An aspartate lodged between a leucine-rich patch and an arginine was the most distinctive residue of this site on the flagellar protein FlgN from Limisphaerales. Oily and charged surfaces lay side by side, and a three-helix minibinder of 79 residues had to suit both. Every structure and binding outcome here came from computation rather than measurement.

Target sequence: MMEAVVQNLQEHRQLCRELLAAFETEAGGLQNGDVEALARADAVRRQLLPRLEEVTRHLREQRQAWEKKPEERRLMSPELRALLEETQGLVLRLLTLDRENQQARLRLGLVPPQHWPTPPPVSGQGYVSELYRRHQVA

Starting binder: MDREEVRKELLEYLSQPIEEYEAMQKKFKRLREYERRKGGESGRDEDRFERRFREWRRRTLRLEIALVVGALLQLMLAS

A model of the two together, with the target as the first chain:
């Protein structure tokens, strides 16, 4: 039937679930000052991005194939509908958390996360603020 | 949430900048101009930091685009 499409949709959902777990861990780390949680979330983003882009490419190819052969489209099963609805919910939640986590990092000056030289200053100044102070720039 | 609402939210998300990123970009521009006026290499750490920040932002944006495009393709496959 549509085994390849279902497999791609299941892979997409699984990637979203893994990202969500990482983003939720990141949000908690931002509340607790756990810099290692932020680094782990960045590593997950780097690891999963190419897989996510590959799944998206496969879905685009499938859509294009159905446009050329519309008779091969099929009715939505309840199981397939549930899969799509879950993934839509996951994506919306991921985008909300990603936006909130990015905003929090920027306000706290915890960007870029790689090669953070020391824990954030006790005063709450971030890396960018420390760089300004170090070079006597306003 | 119906399909049109989901589609609108996803597209709106991609079209809206994050104000904190724009503020950071303005700070980098001012810092580069200050360093240029001093005529030295004193801005090398800031240039490296800015490059890493842009790379991080670009990867984050790529990920968000892939998520949105994937969700939109699923909506179209379901139609």
């Amino acid at each position: 039937m549509m085994e390849a499409v279902v497999q791609n949709l299941q892979e997409h959902r699984q990637l979203c679930r893994e990202l969500l777990a990482a983003f939720e861990t990141e949000a908690g780390g931002l509340q607790n000052g756990d810099v290692e949680a932020l680094a782990r979330a960045d590593a997950v983003r780097r690891q999963l991005l190419p897989r996510l882009e590959e799944v998206t490419r496969h879905l685009r190819e499938q859509r294009q194939a159905w446009e050329k052969k519309p008779e091969e489209r099929r009715l939505m099963s309840p199981e397939l509908r549930a899969l799509l609805e879950e993934t839509q919910g996951l994506v919306l939640r991921l985008l909300t958390l990603d936006r909130e986590n990015q905003q929090a990092r920027l306000r706290l000056g915890l960007v870029p996360p790689q090669h953070w030289p020391t824990p954030p200053p006790v005063s709450g100044q971030g890396y960018v603020s420390e760089l300004y102070r170090r070079h006597q720039v306003a | 949430m119906d399909r049109e609402e989901v589609r609108k939210e996803l597209l709106e998300y991609l079209s809206q900048p994050i104000e904190e990123y724009e503020a950071m970009q303005k700070k980098f521009k001012r810092l580069r101009e200050y360093e240029r006026r001093k005529g030295g290499e004193s801005g090398r750490d800031e240039d490296r930091f800015e490059r890493r920040f842009r790379e991080w932002r670009r990867r984050t944006l790529r990920l968000e685009i892939a998520l949105v495009v994937g969700a939109l393709l699923q909506l179209m496959l379901a139609s």

Each variant was compared with the reference, the best design up to that point, beginning with the starting binder.

## Variant 1: Tyr21

The first replacement was tyrosine 21 to asparagine, in the binder's second helix, where the tyrosine hydrogen-bonded to target Gln102. It was predicted to diminish binding. Asparagine, probably too short to reach, made no steady contact, and the binder shifted.

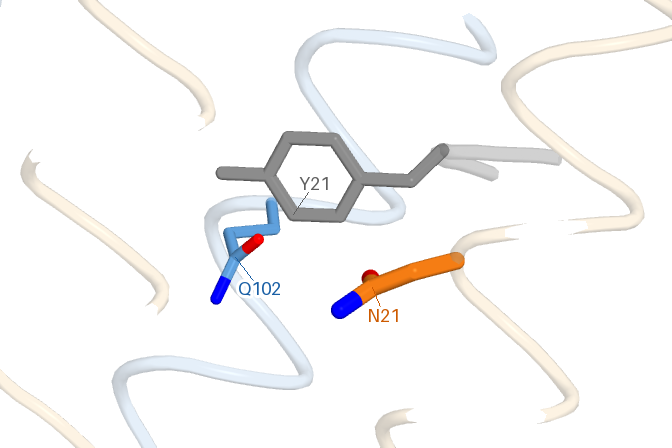
Tyrosine 21 to asparagine near target Gln102, with the old binder overlaid on the new pose, the old side chain gray, the new orange and target residues blue. Only one of the repeated predictions is pictured each time, with dashes for its possible hydrogen bonds; the discussion ignores those that don't recur across predictions.

## Variant 2: Glu64

Next came glutamate 64 to arginine, in the third helix. The glutamate hydrogen-bonded to target Gln102 and lay against Leu95 and that distinctive aspartate, Asp98, despite their shared charge. Predicted binding was essentially unchanged, and the reference stood. Arginine formed a salt bridge with Asp98 but gave up Leu95 and Gln102 as the binder moved, so gains and losses may have cancelled.

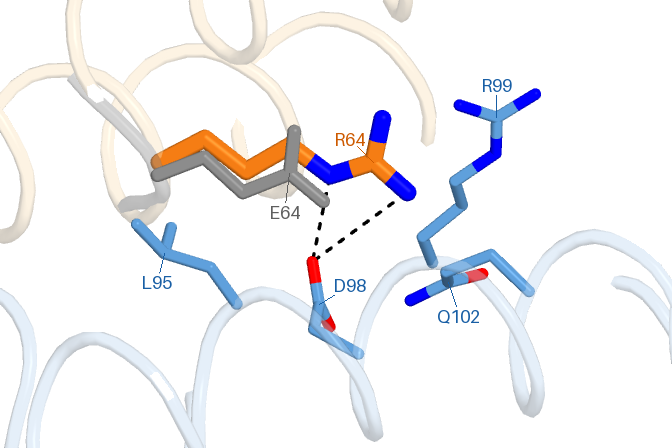
Glutamate 64 to arginine, with target Leu95, Asp98, Arg99 and Gln102.

## Variant 3: Arg59, Leu63 and Ala71

This variant combined arginine 59 to glutamate, leucine 63 to asparagine and alanine 71 to tyrosine, all in the third helix. On the target, the arginine touched Arg46, the leucine Leu19, Arg45 and Leu49, and the alanine Val91. The set was predicted to diminish binding sharply. The binder could not be placed reliably. A polar asparagine among leucines or a bulky tyrosine in alanine's space might have been responsible.

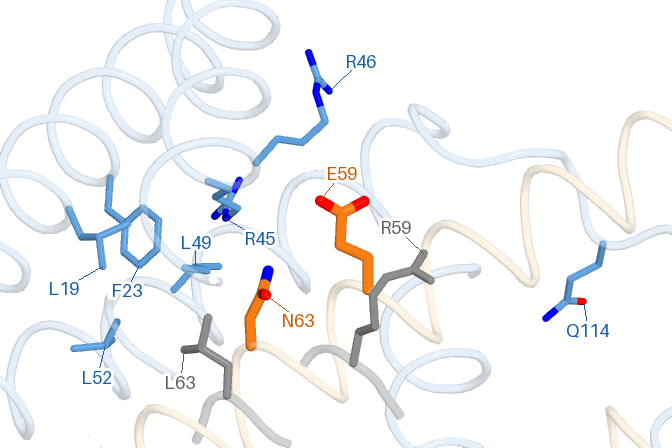
Leucine 63 to asparagine and arginine 59 to glutamate, near target Leu19, Arg45, Arg46 and Leu49.

## Variant 4: Glu46, Leu73 and Ala78

Glutamate 46 to proline, in a loop with no steady target contact, accompanied leucine 73 to isoleucine and alanine 78 to methionine in the third helix. The leucine rested on target Leu59, Arg60 and Arg63, while the alanine grazed target Met76 and Leu84. Together they were predicted to boost binding greatly, and all three entered the new reference.

In a shifted pose, isoleucine kept the same partners, methionine settled against target Leu84 and Glu85, and proline stayed off the interface. Methionine may have filled spare room and proline may have stiffened the loop, but no replacement was tested alone.

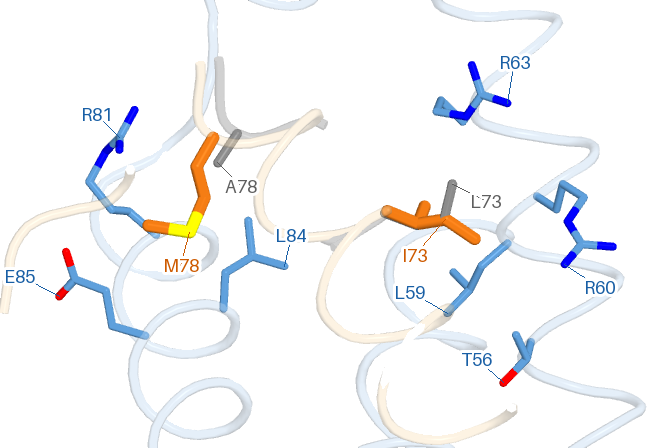
Leucine 73 to isoleucine and alanine 78 to methionine, with target Leu59, Arg60, Arg63, Leu84 and Glu85.

## Variant 5: Phe28, Phe53 and Glu64

Here the replacements were phenylalanine 28 to histidine, phenylalanine 53 to glutamine and glutamate 64 to tyrosine. The first ring touched target Trp116, the second Leu106 and Val111, and the glutamate Leu95, Asp98 and Gln102. Predicted binding diminished greatly. The binder moved, histidine met target Leu30 and Leu108, and glutamine only brushed Val111. Tyrosine hydrogen-bonded to Asp98 and Gln102, but the lost aromatic packing may have mattered more.

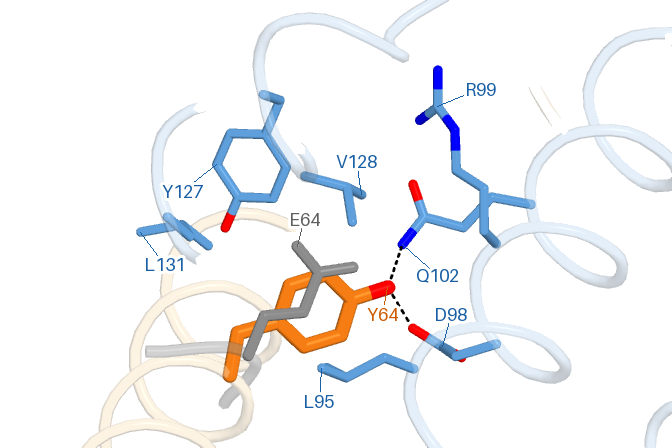
Glutamate 64 to tyrosine, beside target Leu95, Asp98 and Gln102.

## Variant 6: Leu77

Near the binder's end, leucine 77 to phenylalanine enlarged a residue that leaned on target Trp66. Modelled binding held level, and leucine stayed. The ring also reached target Val5, Gln62 and Arg63, while binder Trp56 lost target Arg105, perhaps offsetting the gain.

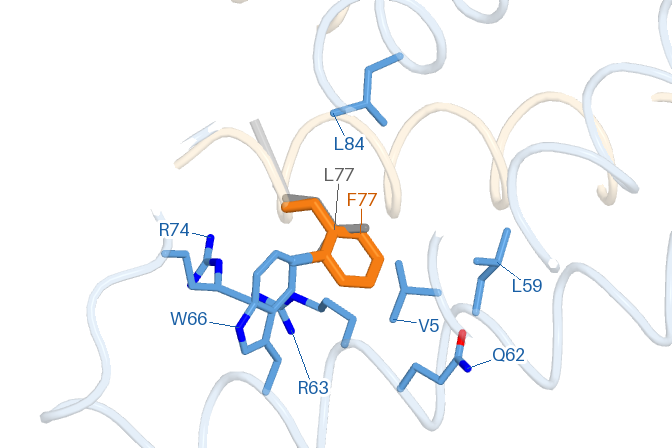
Leucine 77 to phenylalanine, among target Val5, Gln62, Arg63 and Trp66.

## Variant 7: Lys27, Arg62 and Met78

Lysine 27 to valine, in the second helix, joined arginine 62 to leucine and methionine 78 to phenylalanine. The lysine had no steady partner, the arginine touched target Leu49 and salt-bridged to Glu53, and the methionine met Leu84 and Glu85. The trio was predicted to diminish binding. Valine found target Tyr127, and phenylalanine nestled among target Leu9, Trp66 and Leu84, but the salt bridge vanished. No single cause could be separated out.

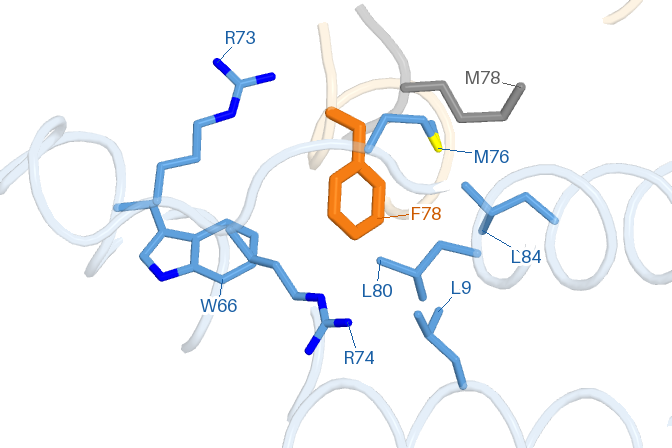
Methionine 78 to phenylalanine, with target Leu9, Trp66, Leu80 and Leu84.

## Variant 8: Glu20

Glutamate 20 to leucine altered a second-helix residue that lay against target Gln103 and Leu106 and formed a salt bridge with Arg107. Binding was predicted to diminish. Leucine kept only Leu106, suggesting that an oily contact could not substitute for the charge pair.

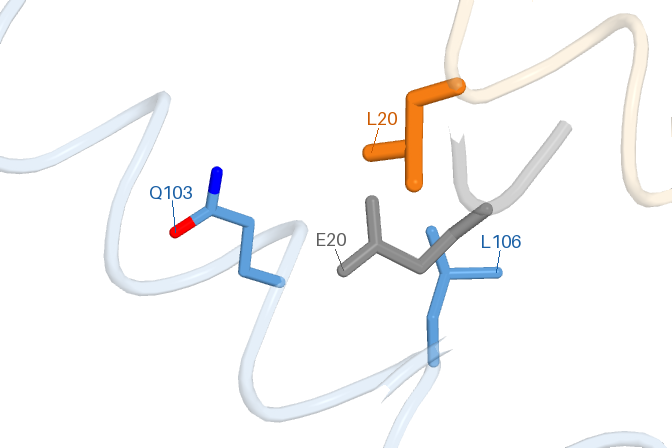
Glutamate 20 to leucine near target Gln103 and Leu106, with the old binder overlaid on the new pose.

## Variant 9: Arg62, Ala71 and Met76

Arginine 62 to asparagine, alanine 71 to lysine and methionine 76 to lysine came together. The arginine contacted target Leu49 and Glu53, the alanine Val91, and the methionine Arg63. Computed binding diminished steeply, and no reliable bound arrangement emerged. Plausibly, one lysine put charge against an oily surface while the other repelled Arg63.

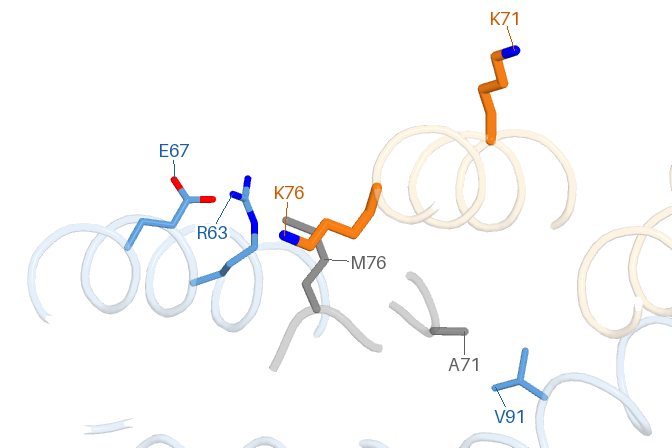
Methionine 76 to lysine and alanine 71 to lysine, overlaid on the earlier pose near target Arg63, Glu67 and Val91.

## Variant 10: Gln16

Glutamine 16 to asparagine shortened a loop residue whose backbone hydrogen-bonded to target Arg99. This was predicted to diminish binding severely. Asparagine scarcely reached Arg99, the pose shifted, and binder Glu20 lost its salt bridge to target Arg107. Since the original bond came from the backbone, asparagine may have acted by changing the loop's preferred shape.

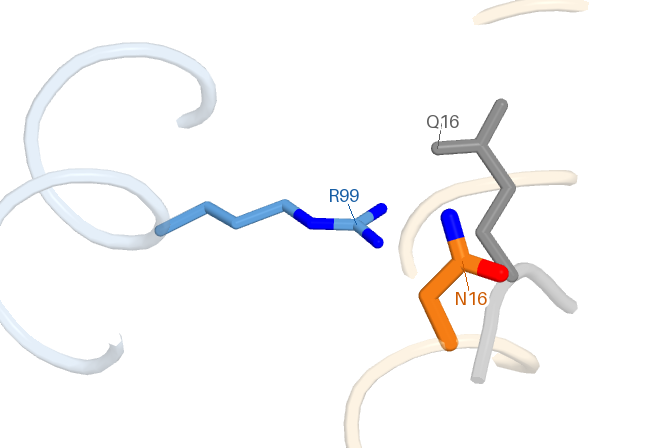
Glutamine 16 to asparagine, beside target Arg99.

## Variant 11: Met1, Arg52 and Arg62

This variant carried methionine 1 to phenylalanine, arginine 52 to tyrosine and arginine 62 to glutamate. The methionine lacked a steady contact, the first arginine skimmed target Pro112, and the second met Leu49 and Glu53. Predicted binding hardly moved, and none was kept. Phenylalanine reached target Glu85 and Gln88, and tyrosine covered Val111, Pro112, Pro113 and Trp116. The lost Glu53 salt bridge was apparently either dispensable or compensated for.

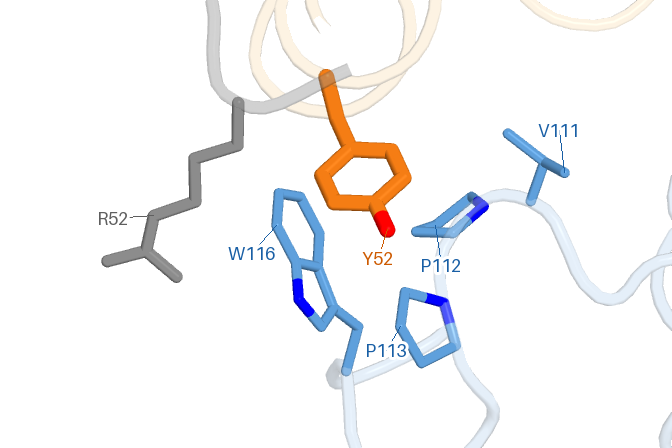
Arginine 52 to tyrosine, with target Val111, Pro112, Pro113 and Trp116.

## Variant 12: Leu10, Glu20 and Glu35

Leucine 10 to isoleucine, glutamate 20 to arginine and glutamate 35 to tyrosine spanned the first two helices. The leucine touched target Leu92, the first glutamate paired with Arg107, and the second grazed Pro117. The combination was predicted to diminish binding. Tyrosine found target Leu110 in a shifted pose, but isoleucine and arginine held no steady contacts. Repulsion from Arg107 may have contributed.

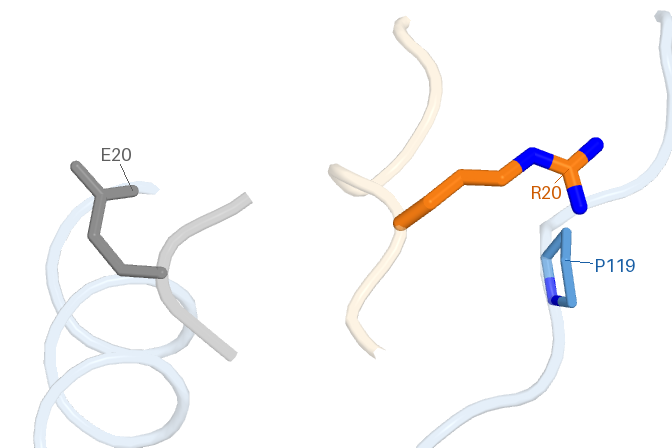
Glutamate 20 to arginine and target Pro119, with the old binder overlaid on the new pose.

## Variant 13: Leu10, Arg30 and Arg52

Leucine 10 to valine came with arginine 30 to histidine and arginine 52 to aspartate. The leucine rested on target Leu92, the first arginine had no steady partner, and the second brushed Pro112. Modelled binding diminished. Aspartate gained a hydrogen bond to target His115, and histidine stayed unengaged. Valine's loose fit against Leu92 and the loss of backbone bonds to target Arg99 possibly outweighed that gain.

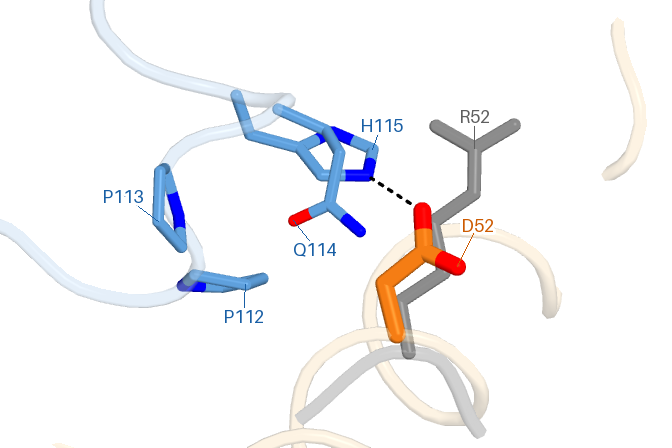
Arginine 52 to aspartate, near target Pro112, Gln114 and His115.

## Variant 14: Gln74

Glutamine 74 to leucine changed a third-helix residue that touched target Leu9, Leu84 and Thr87 and hydrogen-bonded to His12. Binding was predicted to stay much the same, and glutamine remained. Leucine fitted against target His12, Leu59 and Thr87, so packing could apparently stand in for the hydrogen bond.

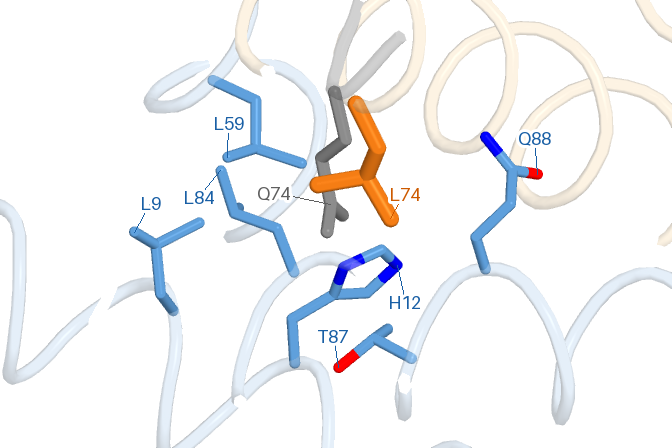
Glutamine 74 to leucine, with target His12, Leu59 and Thr87.

## Variant 15: Tyr13, Leu63 and Gln74

Glutamine 74 to leucine returned alongside tyrosine 13 to methionine and leucine 63 to isoleucine. The glutamine bonded to target His12, the tyrosine engaged Leu95 and Arg99, and the leucine sat among Leu19, Phe23, Arg45, Leu49 and Leu52. Predicted binding was about level, leaving the reference in place. The new leucine touched His12 and Thr87, and methionine retained Leu95 and a backbone bond to Arg99. Isoleucine kept only Arg45 and Leu49, perhaps because its branching fitted less well.

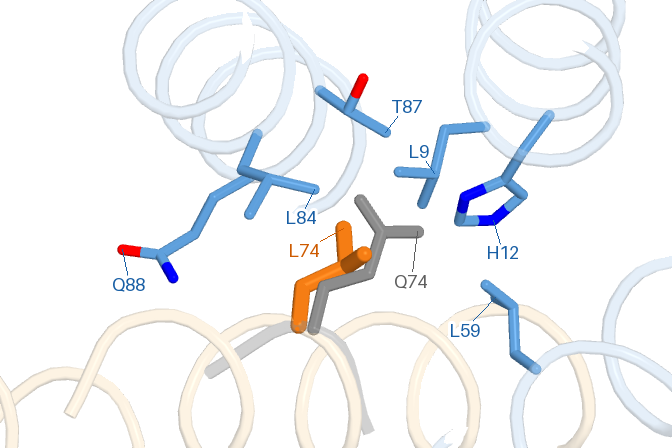
Glutamine 74 to leucine, near target Leu9, His12, Leu84 and Thr87.

## Variant 16: Lys27, Leu31 and Arg62

Lysine 27 to phenylalanine, leucine 31 to tyrosine and arginine 62 to methionine followed. The lysine had no steady contact, the leucine met target Trp116 and Pro117, and the arginine Leu49 and Glu53. These were predicted to diminish binding. Phenylalanine reached Trp116, but tyrosine kept only Pro117 and methionine only Leu49. Packing lost elsewhere, on target Leu106 and Val91, may have added to the cost.

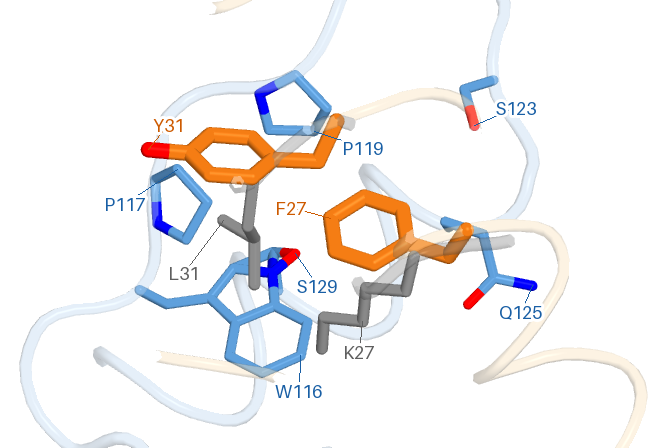
Lysine 27 to phenylalanine and leucine 31 to tyrosine, near target Trp116 and Pro117.

## Variant 17: Tyr13

Tyrosine 13 to methionine was then made alone. In the first helix, the tyrosine lay against target Leu95 and Arg99, hydrogen-bonding to the backbone of Leu95 and, through its own backbone, to Arg99. The replacement was predicted to boost binding and joined the reference.

Methionine preserved the Leu95 packing and the backbone bond, while Arg99 gained a bond to the backbone of binder Leu14 and a salt bridge with binder Glu64. The slimmer side chain may have let Arg99 settle in. In variant 15, the accompanying replacements presumably masked this benefit.

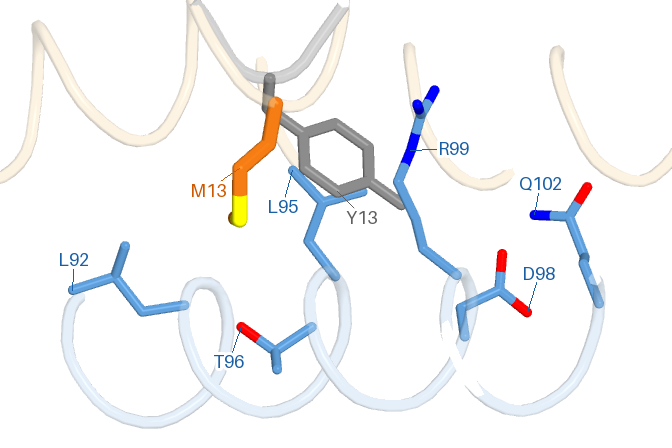
Tyrosine 13 to methionine, with target Leu92, Leu95 and Arg99.

## Variant 18: Trp56

Tryptophan 56 to leucine changed a third-helix residue that spanned target Arg105, Val111 and Pro112. Binding was predicted to diminish greatly, so tryptophan stayed. Leucine reached only Arg105, and binder Leu14 and Ile18 lost hold of target Arg99. The broad ring probably braced the binder across the target's helix and adjoining loop.

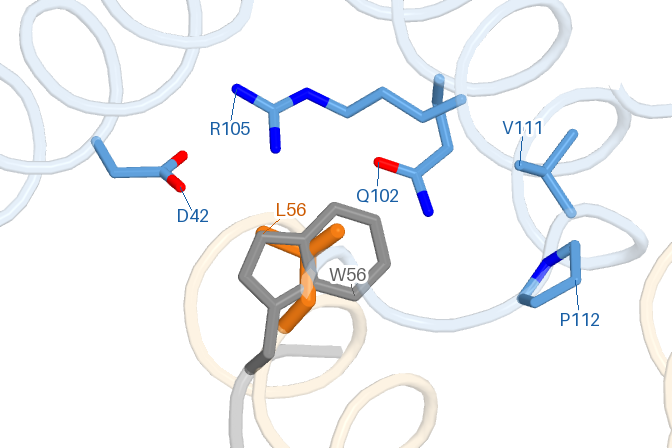
Tryptophan 56 to leucine, beside target Arg105, Val111 and Pro112.

## What the predictions favored

The best design was variant 17, carrying tyrosine 13 to methionine, glutamate 46 to proline, leucine 73 to isoleucine and alanine 78 to methionine. Together these were predicted to boost binding greatly over the start, with a confidently modelled interface.

Final binder: MDREEVRKELLEMLSQPIEEYEAMQKKFKRLREYERRKGGESGRDPDRFERRFREWRRRTLRLEIALVVGALIQLMLMS

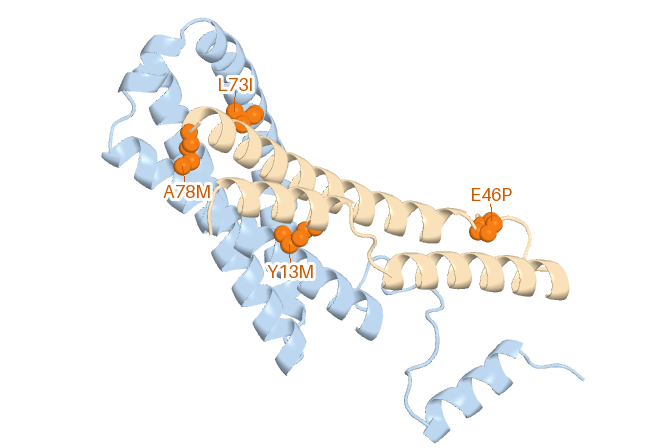
The final complex, with the target pale blue, the binder pale orange and side chains that differ from the start as orange spheres.

The predictions favored a largely hydrophobic face on the binder's third helix, with a broad aromatic ring at 56. Evidence from combined replacements also pointed to phenylalanine at 28 and 53, leucine at 10 and 63, a small residue at 71, and the set of Pro46, Ile73 and Met78. Positions 64, 74 and 77 each tolerated an alternative without gain.

Around target Arg99, Gln102 and Arg107, the predictions favored a binder with flexible methionine at 13, glutamine at 16, a negative charge at 20 and a hydrogen-bonding tyrosine at 21. They argued against shortening residues 16, 21 or 56, removing the charge at 20 and, more tentatively, putting polar or charged groups at 63 and 71. Added contacts were no guarantee of stronger predicted binding when established ones were lost in exchange.